Student: The target is a bacterial rhodanese-related sulfurtransferase: MELNTLAWLQTWYSSRCDGTWEHSHGVKIDALDNSGWLVTVDVDDSLHSRTLSEERDDQDWINCKVVDNQFVGAGGPGNLVEVLSIFRSWLTES

The starting nanobody, numbered sequentially along its chain, is: EVQLVESGGGLVQPGGSLRLSCAASGGTFERMTIGWFRQAPGKEREFVAAILVAVALTAYADSVKGRFTISADNSKNTAYLQMNSLKPEDTAVYYCAKKDGGIWADWGQGTLVTVSS

The two are predicted to dock like this:
Amino acid sequence: MELNTLAWLQTWYSSRCDGTWEHSHGVKIDALDNSGWLVTVDVDDSLHSRTLSEERDDQDWINCKVVDNQFVGAGGPGNLVEVLSIFRSWLTES
Amino acid sequence: EVQLVESGGGLVQPGGSLRLSCAASGGTFERMTIGWFRQAPGKEREFVAAILVAVALTAYADSVKGRFTISADNSKNTAYLQMNSLKPEDTAVYYCAKKDGGIWADWGQGTLVTVSS
Repeated sequence: MELNTLAWLQTWYSSRCDGTWEHSHGVKIDALDNSGWLVTVDVDDSLHSRTLSEERDDQDWINCKVVDNQFVGAGGPGNLVEVLSIFRSWLTES
Repeated sequence: EVQLVESGGGLVQPGGSLRLSCAASGGTFERMTIGWFRQAPGKEREFVAAILVAVALTAYADSVKGRFTISADNSKNTAYLQMNSLKPEDTAVYYCAKKDGGIWADWGQGTLVTVSS
């Protein structure tokens, strides 16, 4: 049985904490001013630059990228889990 | 409160270029969606371009695609509108605004762009 995305994120973050890494690396889940979600995760150079953008509706969209050692994902009000799942997918693919 | 201030307008010949700036104070710039609008005399204000700052997600009116580029610099809390291949039809007062809950608000005072020989 696969961990739900939130439990996975917690486990990943916990596994990265070594007393040093977490002083300069964070996870933010924030709301956008114009409805939606913004997820920012500090990553090392373990992820290559990439982008994914899908706009299905005014309320149903995602835009995710890795740039400057950071995952930045945004989505509509109902797309938080999708954004986190994209982060999980990108992090576990390699 | 969020305040937006436009700058960079001026007189330019057809075919020329200008860069407009929209400086934001207050709020969290990365969370903002900034839009540019323009209004020619006797006409309604029309959409030009928008950017969701955090991910640089952009949209453009058809009349400016390929000529105008919107961008943002989070370190300066400023969005930019690069206007190339300007035409007399681009003459207008340009305003920036911030989108909140589907509504454009926090309008700046505007900056005049005149494209004329």

Tutor: Every structure and outcome here comes from computation, with no experimental confirmation.

Student: What does changing A to D at position 56 and L to R at position 57 do to affinity?

Tutor: It raises predicted affinity. In the binder's CDR2, A56 only grazes target K65, whereas D56 forms a salt bridge with it. R57 keeps leucine's packing against target W61, adds N63 and pairs with E55. Elsewhere, binder E30 gains a salt bridge to target K28, and binder V55 loses a backbone hydrogen bond to K65. Matching charges probably helps, though neither substitution can take sole credit. This becomes the baseline.

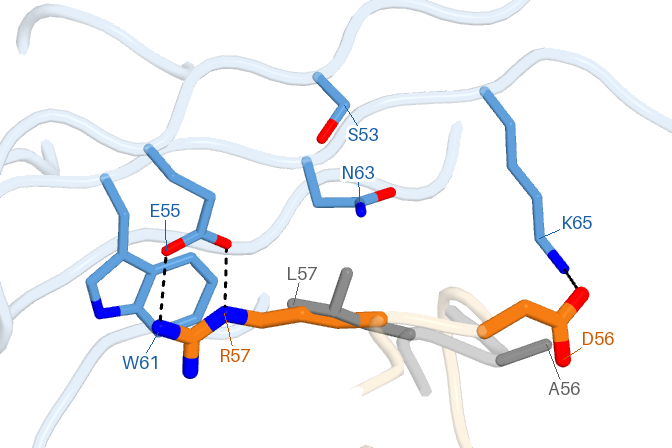
A56D and L57R near target E55, W61, N63 and K65, with old side chains gray, new ones orange and target residues blue. In every panel, a dashed line is a polar contact in that particular model; the description keeps to bonds found in a majority of the models.

Student: With E to D at position 30 and M to I at position 32, would the complex be more or less stable?

Tutor: Much less stable, by prediction. In CDR1, E30 reaches target K28 and L38, while M32 hardly meets target D33. Aspartate may be too short, or branched isoleucine may disturb the loop, but there is no reliable pose to check.

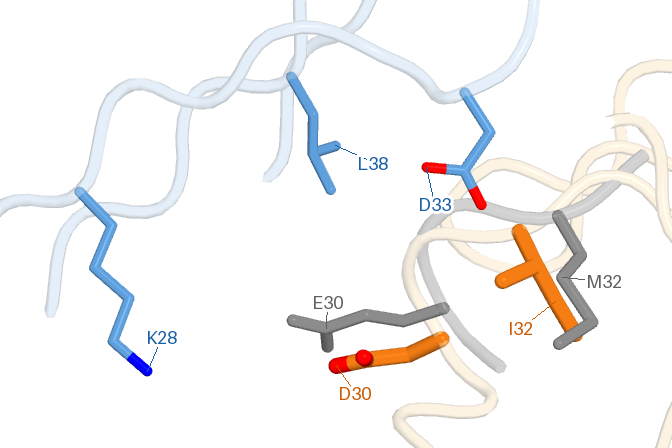
E30D and M32I near target K28, D33 and L38.

Student: Does T to V at position 33, with R to S at position 57, gain affinity?

Tutor: No, predicted affinity falls sharply. Binder position 33 just brushes target N34 either way. Serine gives up arginine's contacts with target E55 and W61 and scarcely reaches N63, and the bridge from binder E30 goes too. Position 57 shows the larger change, so it is the likelier cause.

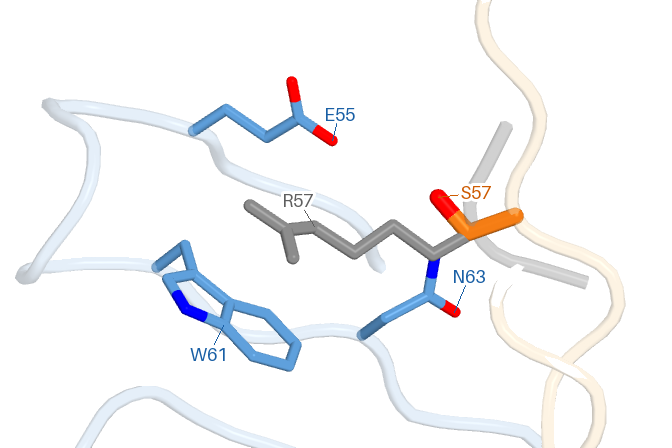
R57S near target E55, W61 and N63.

Student: Would R to D at position 57 and D to S at position 100 hurt the binder's grip?

Tutor: No, predicted binding holds about steady, and the baseline stays. Aspartate loses the same contacts as serine, while CDR3 position 100 remains only loosely near target D33 and N34. Removing a negative charge beside D33 might compensate, but the contacts don't explain the result. Arginine at 57 is apparently not indispensable.

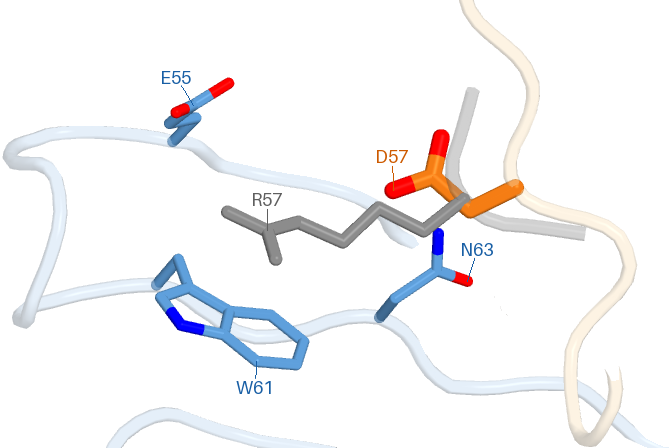
R57D near target E55, W61 and N63.

Student: Is complex formation favoured or disfavoured by L to M at position 52 and R to I at position 57?

Tutor: Strongly disfavoured in the prediction, with no dependable pose. Binder L52 rests against target L32 and W61, and R57 also leans on W61. Both replacements are hydrophobic, but changing two neighbours of that ring may spoil the fit, and isoleucine cannot pair with target E55.

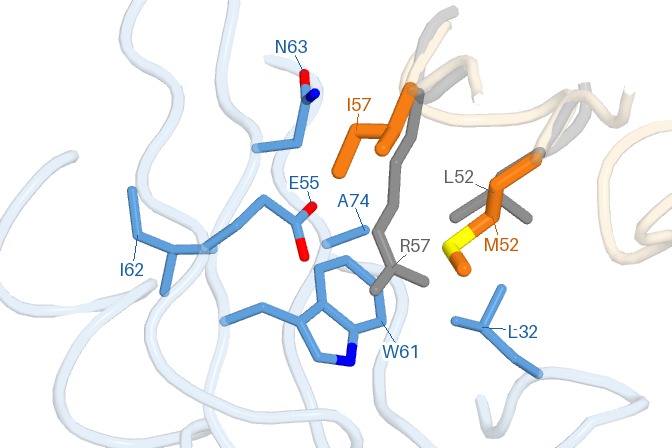
L52M and R57I laid onto the baseline pose, near target L32, E55, W61 and N63.

Student: What would you expect from V to F at position 55 and D to E at position 100?

Tutor: Expect far weaker binding. Binder V55 nestles against target N63, V72, G73 and A74, where a phenyl ring may not fit. Glutamate also keeps a negative charge near target D33. No convincing pose emerges, so both explanations are inferences.

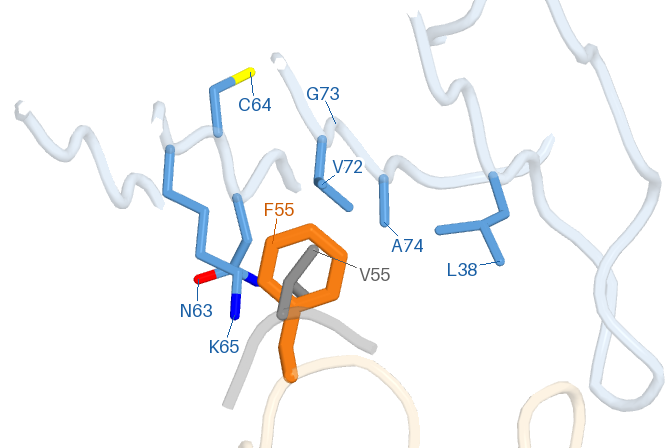
V55F near target N63, V72, G73 and A74.

Student: What happens to affinity with R to Q at position 31 and T to L at position 33?

Tutor: Predicted affinity drops steeply, and the binder has no settled placement. Its R31 forms a salt bridge with target D30 and a backbone hydrogen bond with D33. Glutamine cannot supply that charge, and leucine adds bulk where threonine only skims target N34.

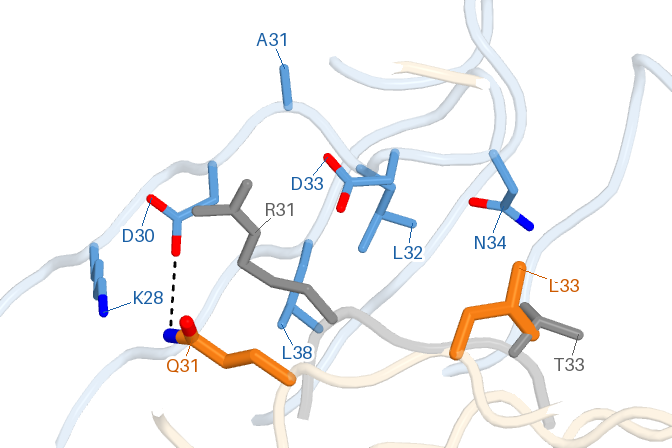
R31Q and T33L near target D30, D33 and N34.

Student: How stable would the complex be with V to H at position 55 and K to G at position 99?

Tutor: Far less stable, according to the model, which finds no trustworthy pose. Histidine brings a larger, polar ring to valine's site by target V72 and A74. Glycine removes the CDR3 side chain lying against target N34. Either could be costly.

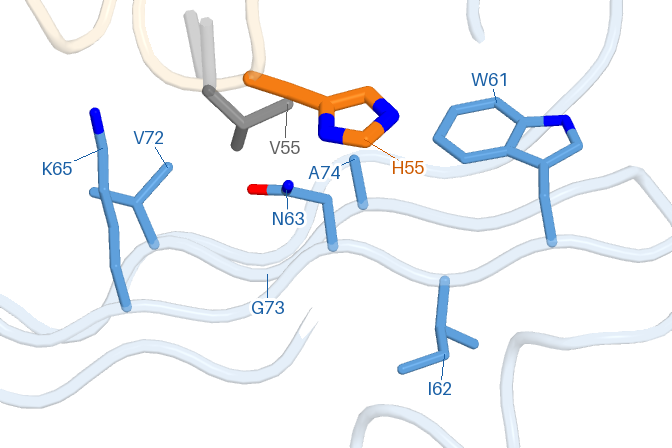
V55H near target N63, V72, G73 and A74.

Student: Is there an affinity gain from R to H at position 31 and V to A at position 55?

Tutor: No, predicted affinity is lower. Histidine keeps the backbone bond to target D33 and touches L32, but offers D30 a hydrogen bond in place of a salt bridge. Alanine only grazes target N63 and A74. Taken with the larger rings, this suggests valine is about the size that site accommodates.

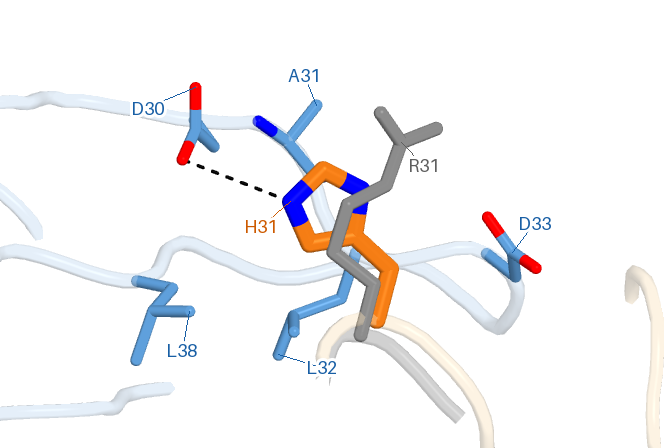
R31H near target D30, L32 and D33.

Student: Would the grip suffer from R to K at position 31 and A to Q at position 54?

Tutor: Yes, modelled binding weakens greatly, leaving no reliable pose. Lysine keeps the charge but lacks arginine's broad hydrogen-bonding tip for target D30. Binder A54 lies against target L38, with its backbone bonded to K65, so glutamine may crowd that spot.

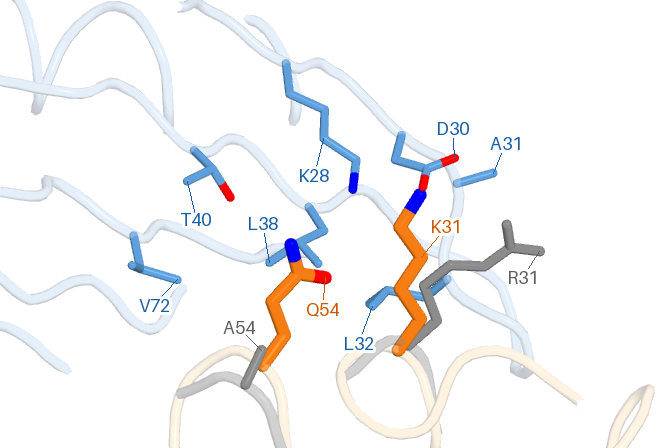
R31K and A54Q laid onto the baseline pose, near target D30, L32 and L38.

Student: Do E to Y at position 30 and G to Q at position 101 favour complex formation?

Tutor: Predicted formation is essentially unaffected, so the baseline stands. Tyrosine still rests on target L38, and glutamine keeps glycine's backbone hydrogen bond to target N34. The salt bridges to target K28 and K65 both vanish, suggesting that neither is essential.

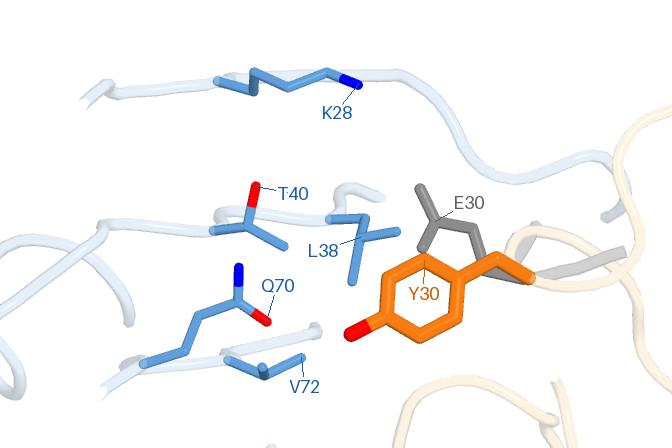
E30Y near target K28 and L38.

Student: What should I expect from L to V at position 52 and D to N at position 100?

Tutor: Expect stronger binding, probably. Valine keeps target W61 but loses L32 here, asparagine only brushes target D33 and N34, and the bridges to K28 and K65 are absent. The contacts show no obvious gain. Less repulsion from D33 is plausible, and would fit the earlier serine variant. Both substitutions enter the baseline.

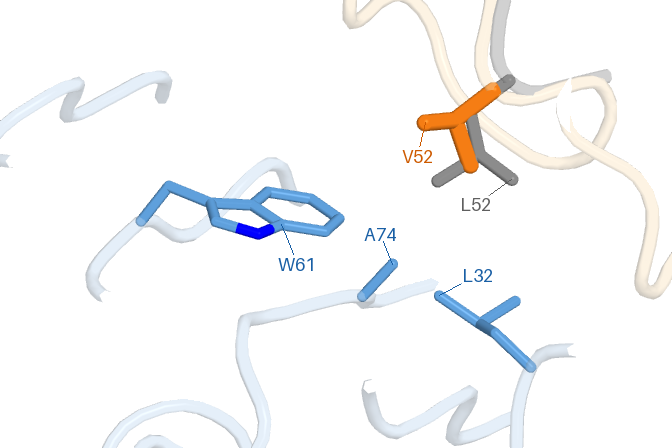
L52V near target L32, W61 and A74.

Student: How does affinity respond to R to N at position 57 and K to N at position 98?

Tutor: It falls heavily in the prediction, with no credible pose. Two salt bridges become impossible at once: binder R57 with target E55, and binder K98 with target D33. Short, neutral asparagine probably serves this acidic surface poorly.

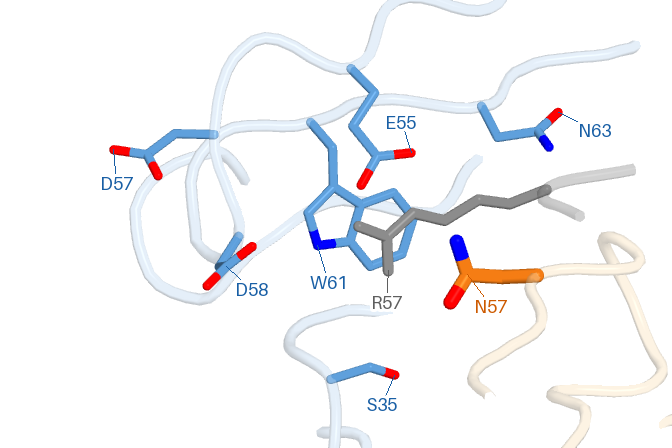
R57N near target E55, W61 and N63.

Student: Would E to G at position 30 and R to I at position 31 make the complex more or less stable?

Tutor: Much less stable, as computed, and the pose is uncertain. Glycine has no side chain to lay against target L38 and may loosen CDR1. Isoleucine leaves target D30 without its positive partner.

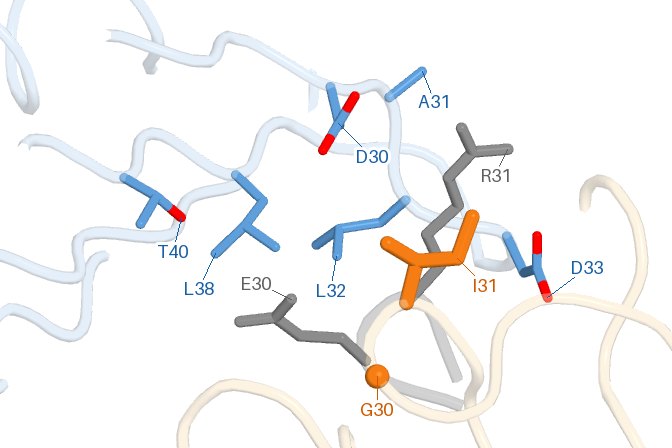
E30G and R31I near target D30, D33 and L38.

Student: Does affinity benefit from E to M at position 30 and G to D at position 101?

Tutor: Yes, predicted affinity improves. Methionine lightly touches target L32 and L38, where glutamate packed on L38. Aspartate preserves the backbone bond to target N34, and binder D56 regains its bridge to K65. That bridge or a more favourable loop shape might contribute, but the cause is unclear. This is the new baseline.

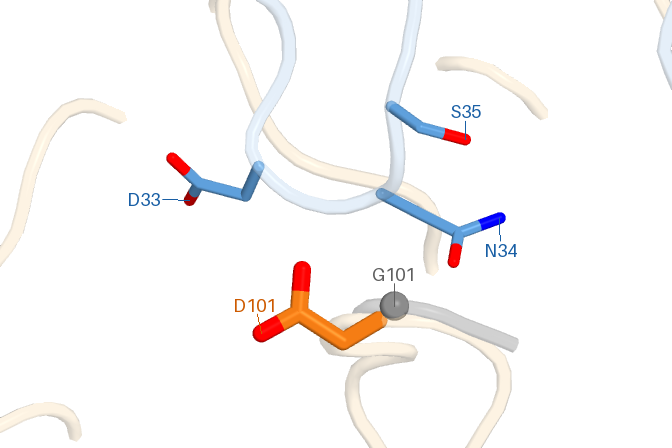
G101D near target D33, N34 and S35.

Student: Would T to R at position 28 and R to E at position 31 weaken the grip?

Tutor: Yes, severely, by prediction, and no firm pose remains. Binder T28 only grazes target D33. An arginine there might suit that acid, but glutamate at 31 would face target D30 with a like charge, which probably repels.

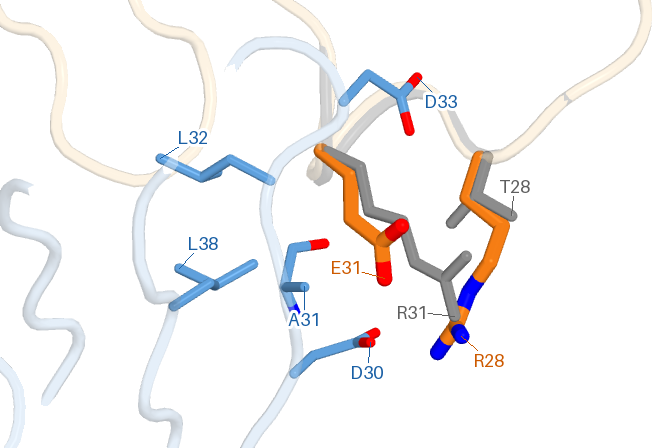
T28R and R31E laid onto the baseline pose, near target D30 and D33.

Student: Is the complex favoured or disfavoured by R to A at position 57 and K to Q at position 99?

Tutor: Strongly disfavoured, in the model. Glutamine keeps lysine's packing on target N34 and adds a hydrogen bond. But alanine loses W61 and hardly reaches target E55 or N63. Binder V52 comes off target L32 and W61, both of which it touches in this baseline, and D56 loses a backbone bond to N63. CDR2 seems to loosen as a whole.

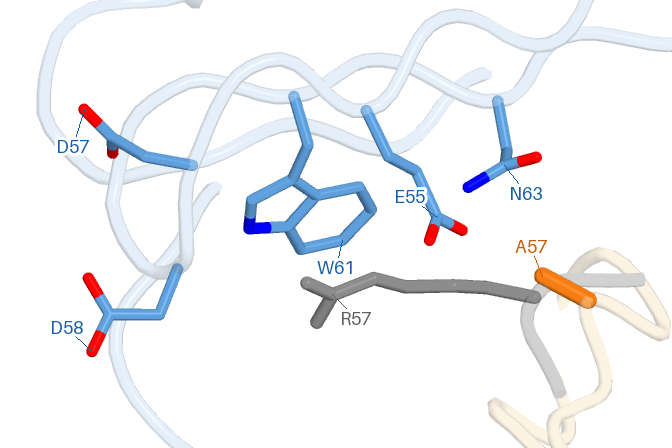
R57A near target E55, W61 and N63.

Student: And what would you expect from R to I at position 31 with R to Q at position 57?

Tutor: Expect much weaker binding. Isoleucine packs against target L32 and D33, and glutamine touches W61 and hydrogen-bonds to N63, but the salt bridges to D30 and E55 are gone. Binder V52 and V55 also lose hydrophobic contacts. A new backbone bond between binder D101 and target D33 apparently cannot compensate.

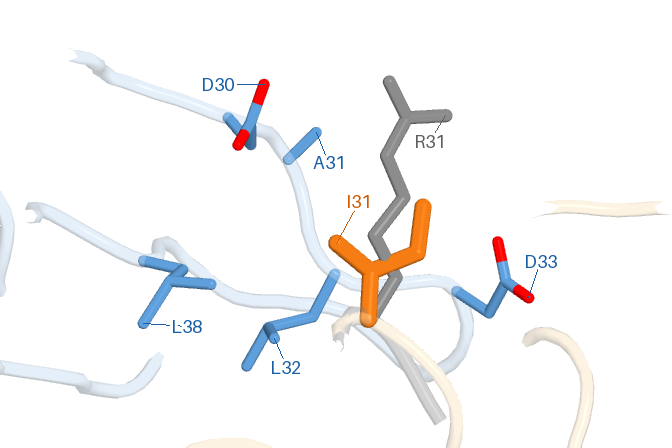
R31I near target D30, L32 and D33.

Student: Which design comes out best overall?

Tutor: The one carrying M30, V52, D56, R57, N100 and D101. It is predicted to bind far better than the start, with a confidently modelled interface: EVQLVESGGGLVQPGGSLRLSCAASGGTFMRMTIGWFRQAPGKEREFVAAIVVAVDRTAYADSVKGRFTISADNSKNTAYLQMNSLKPEDTAVYYCAKKNDGIWADWGQGTLVTVSS

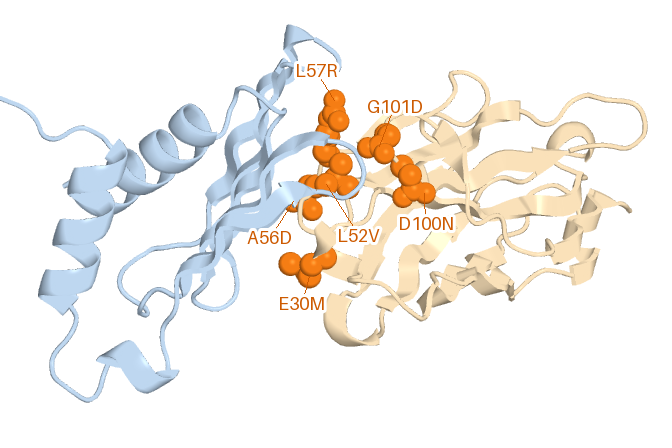
The final complex, with the target pale blue, the binder pale orange and side chains that differ from the start as orange spheres.

Student: So what does this target want from a binder?

Tutor: The predictions favour positive side chains facing its acids: binder R31 at target D30, K98 at D33, and R57 at E55, where it also packs on W61. Every variant replacing R31 fares worse, as do most replacing R57, though substitutions always come in pairs. They favour compact hydrophobic residues in CDR2: V52 at target L32 and W61, A54 at L38, and V55 by V72 and A74, with D56 pairing with K65. In CDR3, binder K99 and the backbone at 101 and 102 hold target N34, and neutral asparagine appears to suit position 100. Positions 30 and 101 accept varied side chains. The predictions argue against an acid at 31, extra bulk at 54 or 55, trimming 55 to alanine, and giving up the salt bridges to the target's acids.